# Designing a minibinder for a bacterial biotin/lipoyl-binding protein

Target sequence: MRSFKFTISGNNYEVDVLKLEGSFAEVEVNGTTYQIEIERQKTETKTPILVRPKRPNPTGSHEIKREEKDTKAVLSKITSPLPGLIVQLFVKPGDQIKRGDRLLVYEAMKMENNLVAEKDGLIKTIKVQVGDNVLQGDLLMEME

Starting binder, an 83-residue minibinder: SFMYMRLRMLFYKHLVKKFGEKRAEELMKITNKVLDDLEERGEEDPEIIILVTVAILMPAFKGSDVSEKDLKEVLNEVMRDFQ

Computed backbone of the complex, before any changes:
């Protein structure tokens, strides 16, 4: 159970998340219980021909291993979630950053928002400058 | 963070779609305060963030033309689009 307390415009709200399982959530706000059905996106299965129970294992011979991915370097791409304006940059290509470091300030919907690093890494490229207008999904920077 | 910026935009988009710009701006005043508080606390689970935000909007606008049914629909639209 998670509990949250807020004061908003002089009003107190105590929110208790009583249940969050599968497609159901149950929350209590200031003593009133709400039940909320969450519509989860299902895997697209056009013809579930048969939910096959697992096959009987052949005696001692058959082992199906999951593919293990190798250690290839993967670039993390940081994209813009919203159309907006780059207001400030705090990093340059080649900078070593730590989780929590500010990367840039981004203005969307007349609100300035800080982008902070979610993990440690090295800034490889920066695709934007202060004053640039960006669209949803535009690449802002890449890091390793 | 990008997650919270995206959540603010998704809430605005769907609140405007459901209730119109004027009412959505009123709803967004509460929404942003909740999101700001959760972000400051370091909450990172988007399902929790969306659920708590809508849970506060329901009693905050009780007795108005903003119905619980419509807010629950907005909750699901935001969750779907966030994925």
């Amino acid at each position: 159970m998670r509990s949250f307390k807020f004061t908003i415009s002089g009003n107190n709200y105590e929110v208790d998340v009583l249940k969050l399982e599968g497609s159901f959530a149950e929350v209590e706000v200031n003593g009133t219980t709400y039940q909320i059905e969450i519509e989860r996106q299902k895997t697209e299965t056009k013809t579930p021909i048969l939910v096959r129970p697992k096959r009987p294992n052949p005696t001692g011979s058959h082992e199906i291993k999951r593919e293990e991915k190798d250690t290839k370097a993967v670039l993390s791409k940081i994209t813009s979630p919203l159309p907006g304006l780059i207001v400030q940059l705090f990093v340059k290509p080649g900078d070593q950053i730590k989780r929590g470091d500010r990367l840039l300030v981004y203005e969307a919907m007349k609100m300035e928002n800080n982008l902070v690093a979610e993990k440690d890494g090295l800034i490889k490229t920066i695709k934007v400058q202060v004053g640039d207008n960006v669209l949803q999904g535009d690449l802002l920077m890449e890091m390793e | 963070s990008f997650m919270y910026m995206r959540l603010r935009m998704l809430f605005y988009k769907h609140l405007v779609k459901k209730f119109g710009e004027k009412r959505a701006e009123e709803l967004m005043k509460i929404t942003n305060k909740v999101l700001d508080d959760l972000e400051e606390r370091g909450e990172e689970d988007p399902e929790i963030i969306i659920l708590v935000t809508v849970a506060i909007l329901m009693p905050a606008f009780k007795g108005s033309d903003v119905s619980e049914k419509d807010l629950k629909e907005v909750l699901n639209e935001v969750m779907r689009d966030f994925q």

All structures and binding effects described here come from computational prediction, with no laboratory measurement behind them.

## Along the target's strands

Q: Binder Arg41 hydrogen-bonds to the backbone of target Lys5, and binder Met58 rests on target Tyr34. Does Arg41→Met with Met58→Ala raise predicted binding?

A: It doesn't; predicted binding falls, so the starting design remains the running best. Met41 loses the hydrogen bond, while Ala58 still reaches Tyr34 but offers less nonpolar surface. Either mutation could be responsible.

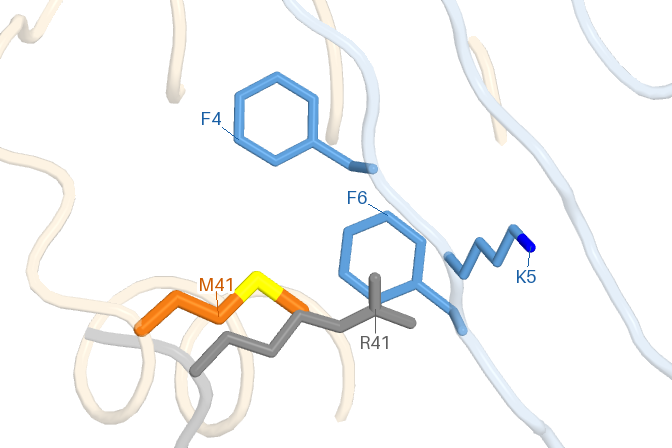
Arg41→Met beside target Phe4, Lys5 and Phe6, with the old side chain gray, the new one orange and target residues blue. The close-ups each come from a single predicted structure, whose polar contacts are dashed; the text goes by what most predictions agree on, which may be fewer bonds.

Q: Arg41→Ile changes the same binder residue, and Glu68→Leu replaces a helix 4 contact with target Tyr34. Is the pair's computed effect enhancing, neutral or detrimental?

A: Neutral in the model, and it is not kept. Ile41 leans on target Phe4 and Leu68 stays on Tyr34, suggesting that the arginine's hydrogen bond is dispensable.

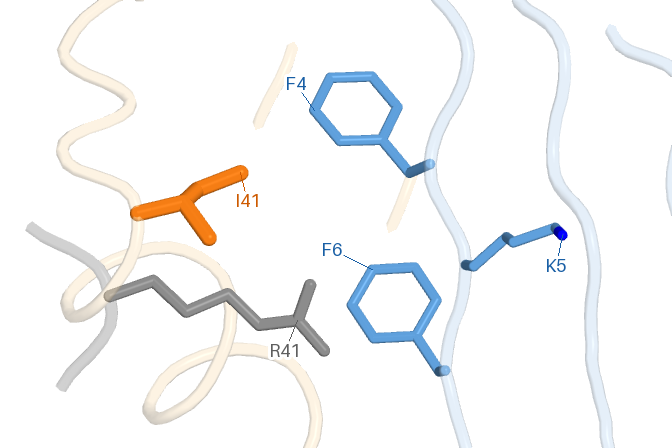
Arg41→Ile near target Phe4, Lys5 and Phe6.

Q: Binder Leu38 sits on target Phe4 and Phe6, Leu75 touches target Ile36, and Asn76 hydrogen-bonds to the backbone of target Glu37 and Glu39. Are Leu38→Val, Leu75→Lys and Asn76→Asp predicted to hold the target more firmly?

A: No, far less firmly by prediction, with no reliable placement of the binder. Lysine brings charge to a greasy contact, aspartate cannot donate asparagine's hydrogen bonds, and valine has less reach. All may contribute.

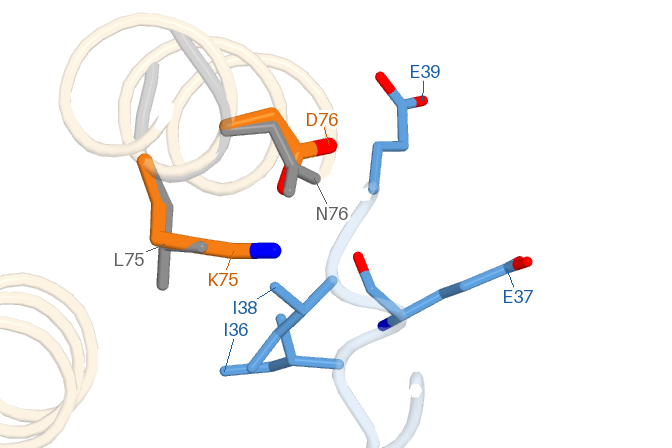
Asn76→Asp and Leu75→Lys laid onto the earlier pose, beside target Ile36, Glu37, Ile38 and Glu39.

## Helix 1 and the neighboring helices

Q: Binder Phe2 nestles against target Ile78, Thr79, Pro81, Leu115 and Leu140. Is a variant with Phe2→Asn and Arg41→Lys, at the Lys5 contact, expected to be worse than the running best?

A: No, they're predicted to be comparable, and nothing is kept. Asn2 hydrogen-bonds to target Glu118, and Lys41 only grazes Lys5. The aromatic contact seems replaceable.

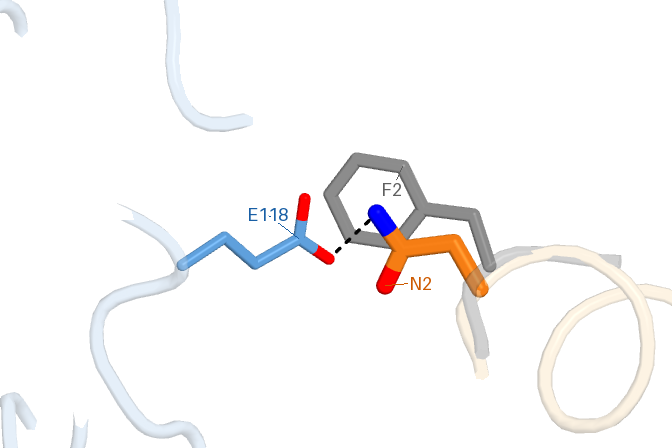
Phe2→Asn near target Glu118, with the old binder laid onto the new pose.

Q: In binder helix 3, Leu51 covers target Val17, Ala25 and Val27, and Ala60 meets target Tyr13. Would Leu51→Trp with Ala60→Glu be expected to raise or lower binding?

A: Lower it sharply, the model says, and no dependable complex emerges. Tryptophan may be too bulky for this patch, or glutamate unwelcome beside the aromatic ring.

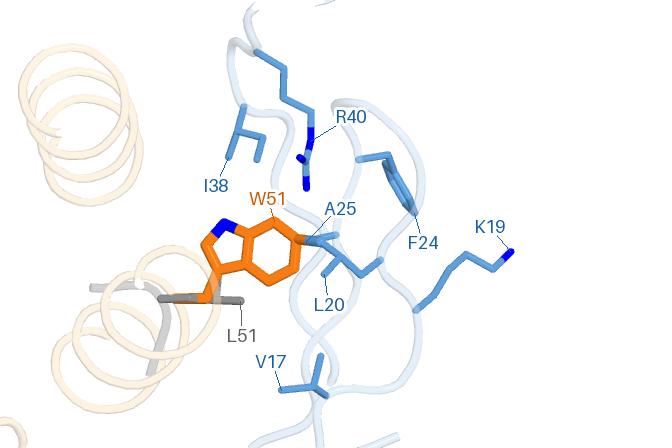
Leu51→Trp among target Val17, Lys19, Leu20, Phe24, Ala25, Ile38 and Arg40.

Q: Binder Met5 touches target Pro81, Tyr106 and Asn113, Lys33 hydrogen-bonds to target Ser9, and Glu68 meets target Tyr34. Do Met5→Glu, Lys33→Arg and Glu68→Asn raise modelled binding?

A: They don't; predicted binding is flat, and the running best stands. Glu5 and Asn68 hardly reach the target, while Arg33 lies against target Ile8. The original contacts probably contribute little.

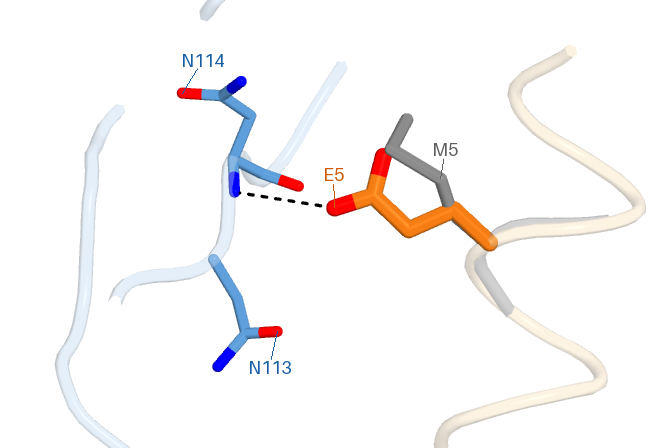
Met5→Glu near target Asn113 and Asn114, with the old binder laid onto the new pose.

Q: Met5→Ser revisits that helix 1 contact, Val34→Ser changes a binder residue on target Phe6, and Glu47→Arg replaces the partner of target Arg40 in a salt bridge. Is the predicted effect enhancing, neutral or detrimental?

A: Neutral, as computed, so none is adopted. Ser5 has no lasting contact, Ser34 skims Phe6, and Arg47 settles on target Leu20. The salt bridge appears optional.

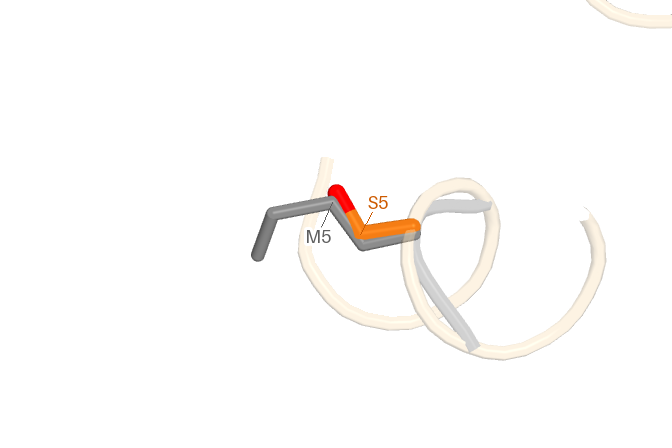
Met5→Ser, with the old binder laid onto the new pose and no target residue close enough to draw.

## Helix 3 and its surroundings

Q: Binder Tyr12, Ala55 and Met58 touch target Met109, Val27 and Tyr34, respectively. Are Tyr12→Ile, Ala55→Met and Met58→Trp expected to leave the target more firmly bound?

A: No, less firmly in the prediction. Ile12 loses its contact, Trp58 stays on Tyr34, and Met55 spreads across target Val27, Val29, Tyr34 and Ile36. The added bulk might keep the helix from seating well.

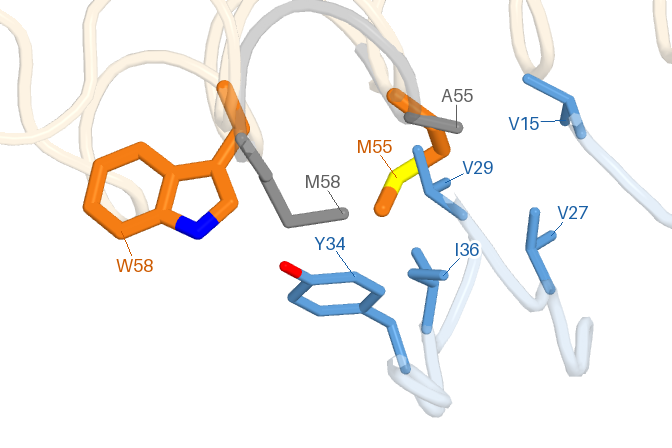
Ala55→Met and Met58→Trp against target Val15, Val27, Val29, Tyr34 and Ile36.

Q: Binder Arg41 bonds to target Lys5, Glu44 pairs with target Arg99, and Leu51 covers the patch around target Val27. Is the Arg41→Lys, Glu44→Thr, Leu51→Ala variant worse in the model?

A: Yes, predicted to be much worse. Thr44 loses the salt bridge, and Ala51 scarcely reaches Val27. Earlier variants tolerate both Lys41 and loss of that bridge, which points toward the missing leucine.

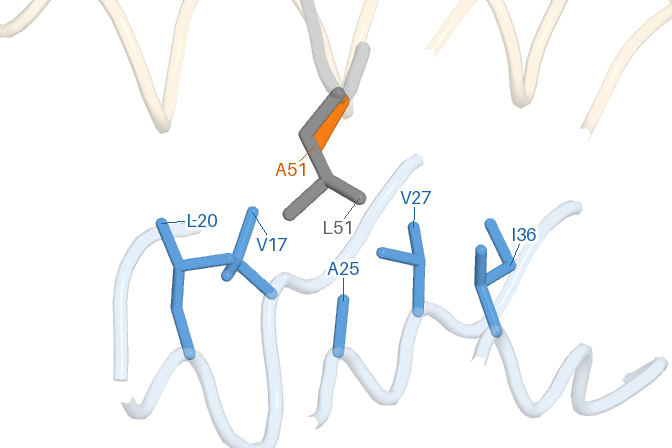
Leu51→Ala facing target Val17, Leu20, Ala25, Val27 and Ile36.

Q: Binder Ile30 touches target Ile8, and Ile48 touches target Phe4. Would Ile30→Val and Ile48→Val, together with Leu51→Ala at the Val27 patch, be predicted to raise or lower binding?

A: Lower it greatly, by prediction. Both valines keep their partners, while Ala51 again falls short. Leucine's size probably matters, although no variant changes it alone.

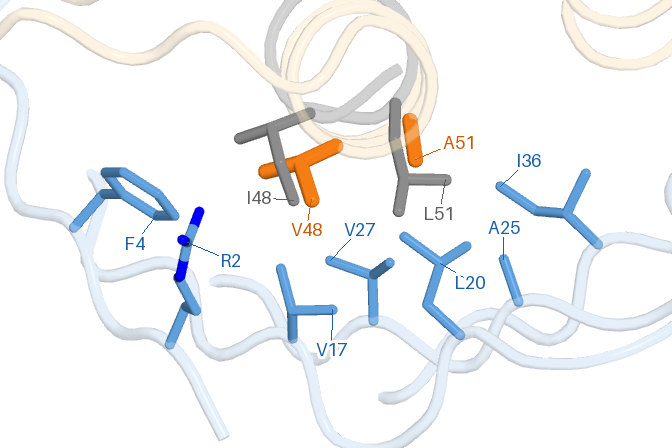
Ile48→Val and Leu51→Ala near target Arg2, Phe4, Val17, Leu20, Ala25, Val27 and Ile36.

## Around target Tyr34, Ile36 and Ile38

Q: Binder Glu25 has no steady partner, while Leu75 and Met79 touch target Ile36 and Ile38, respectively. Do Glu25→Met, Leu75→Phe and Met79→Leu raise computed binding?

A: They do in the model, and all three enter the running best. Met25 reaches target Lys110, and Phe75 spans both isoleucines as Leu79 recedes. Added nonpolar contact may help, but the credit cannot be divided.

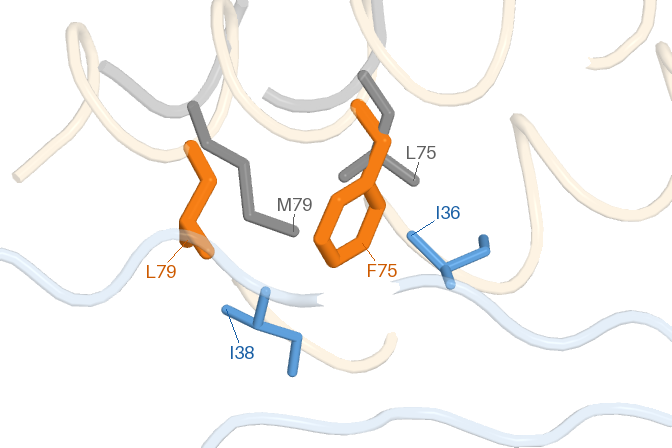
Leu75→Phe and Met79→Leu beside target Ile36 and Ile38.

Q: Binder Pro59 lies against target Tyr13, Val29 and Tyr34, and Phe75 covers target Ile36 and Ile38. Is the modelled effect of Pro59→Asn with Phe75→Leu enhancing, neutral or detrimental?

A: Predicted to be neutral, so neither is kept. Asn59 hydrogen-bonds to Tyr34 and the Val29 backbone, while Leu75 gives up Ile38. A gain may offset a loss, or neither may matter much.

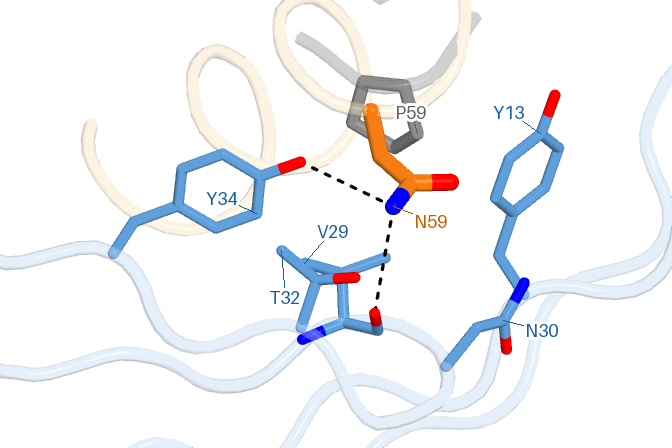
Pro59→Asn among target Tyr13, Val29, Asn30, Thr32 and Tyr34.

Q: Binder Asp37 rests on target Phe6, and Pro59 sits by target Tyr13, Val29 and Tyr34. Are Asp37→Ser and Pro59→Glu predicted to hold the target more firmly?

A: Yes, more firmly as modelled, and this becomes the running best. Glu59 hydrogen-bonds to Tyr34 while still touching Tyr13 and Val29. Ser37 stays on Phe6, now joined by binder Arg41. Both the new bond and the removal of a charge beside Phe6 could help.

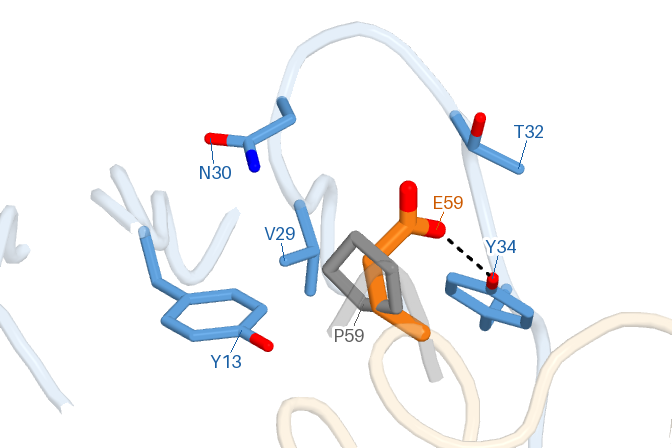
Pro59→Glu among target Tyr13, Val29, Asn30, Thr32 and Tyr34.

## Across the binder's helices

Q: Binder Arg41 contacts target Lys5 and Phe6, Ala55 touches target Val27, and Glu77 has no regular partner. Is the Arg41→Met, Ala55→Ser, Glu77→Leu variant expected to be worse?

A: No, predicted binding is comparable, and the running best is unchanged. Met41 keeps Phe6, Ser55 keeps Val27, and Leu77 stays clear. Tolerance of Met41 here hints that Met58→Ala caused the first variant's decline.

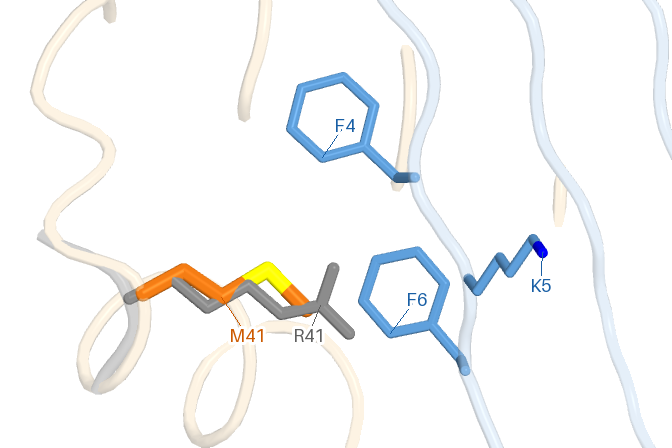
Arg41→Met near target Phe4, Lys5 and Phe6, with the old binder laid onto the new pose.

Q: Binder Met5 now touches target Tyr106 and Leu115, Ala55 meets target Val27, and Met58 meets target Tyr34. Would Met5→Tyr, Ala55→Ile and Met58→Val be expected to raise or lower binding?

A: Lower it, according to the prediction. Tyr5 finds no stable partner, Val58 stays on Tyr34, and Ile55 reaches target Val15, Val27, Val29 and Tyr34. Crowding at 55 is plausible, but both variants that put a large side chain there also replace Met58.

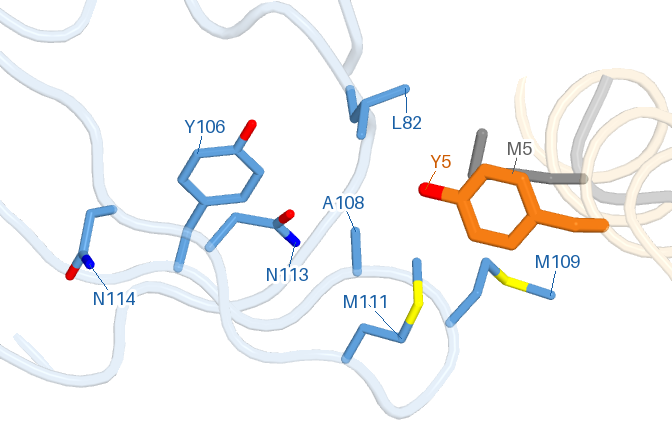
Met5→Tyr near target Leu82, Tyr106, Ala108, Met109, Met111, Asn113 and Asn114.

Q: Binder Lys62 hydrogen-bonds to target Thr32, and Asn76 to the backbone of target Glu37 and Glu39. Does Lys62→Glu with Asn76→Val raise predicted binding?

A: It doesn't; predicted binding drops. Glu62 loses its contact, and Val76 merely brushes Glu37. Valine's side chain cannot hydrogen-bond, which may explain part of the loss.

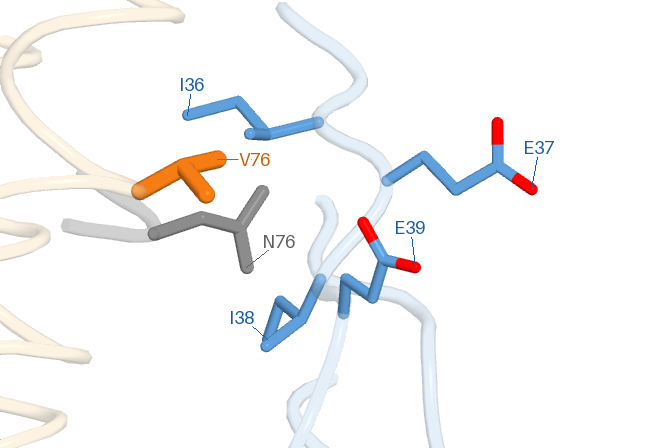
Asn76→Val beside target Ile36, Glu37, Ile38 and Glu39.

## What this target wants

The best design overall carries Glu25→Met, Asp37→Ser, Pro59→Glu, Leu75→Phe and Met79→Leu, and its interface is confidently predicted.

Final sequence: SFMYMRLRMLFYKHLVKKFGEKRAMELMKITNKVLDSLEERGEEDPEIIILVTVAILMEAFKGSDVSEKDLKEVFNEVLRDFQ

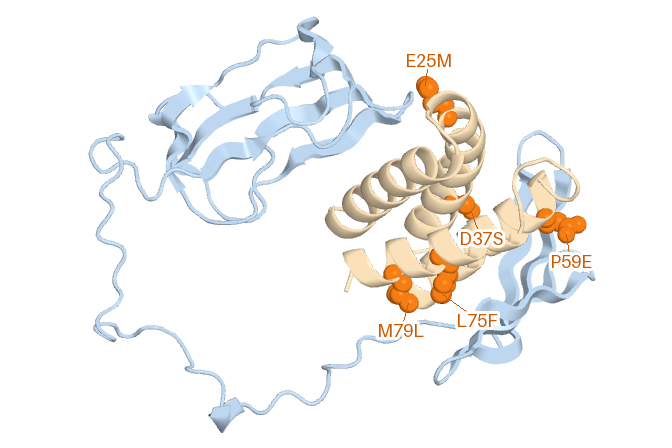
The final complex, with the target pale blue, the binder pale orange and side chains that differ from the start as orange spheres.

The predictions favor nonpolar coverage of the target's strands. Binder Leu38, Ile48, Val52 and Ile56 cover the face around target Phe4, Phe6 and Val15, and medium-sized Leu51 fits the Val17, Ala25 and Val27 patch. They also favor a small residue at binder position 55, methionine at 58, and Asn76 bonding to the target's backbone.

The modelled gains come in groups: Met25 with Phe75 and Leu79, then Ser37 with a Glu59 that bonds to target Tyr34. Binder positions 2, 41, 47 and 68 look permissive.

The predictions argue against alanine or tryptophan at 51, bulk at 55, replacing Met58 or Asn76, and charge at 60 or 75. Each warning comes from variants with several mutations, so the individual blame remains an inference.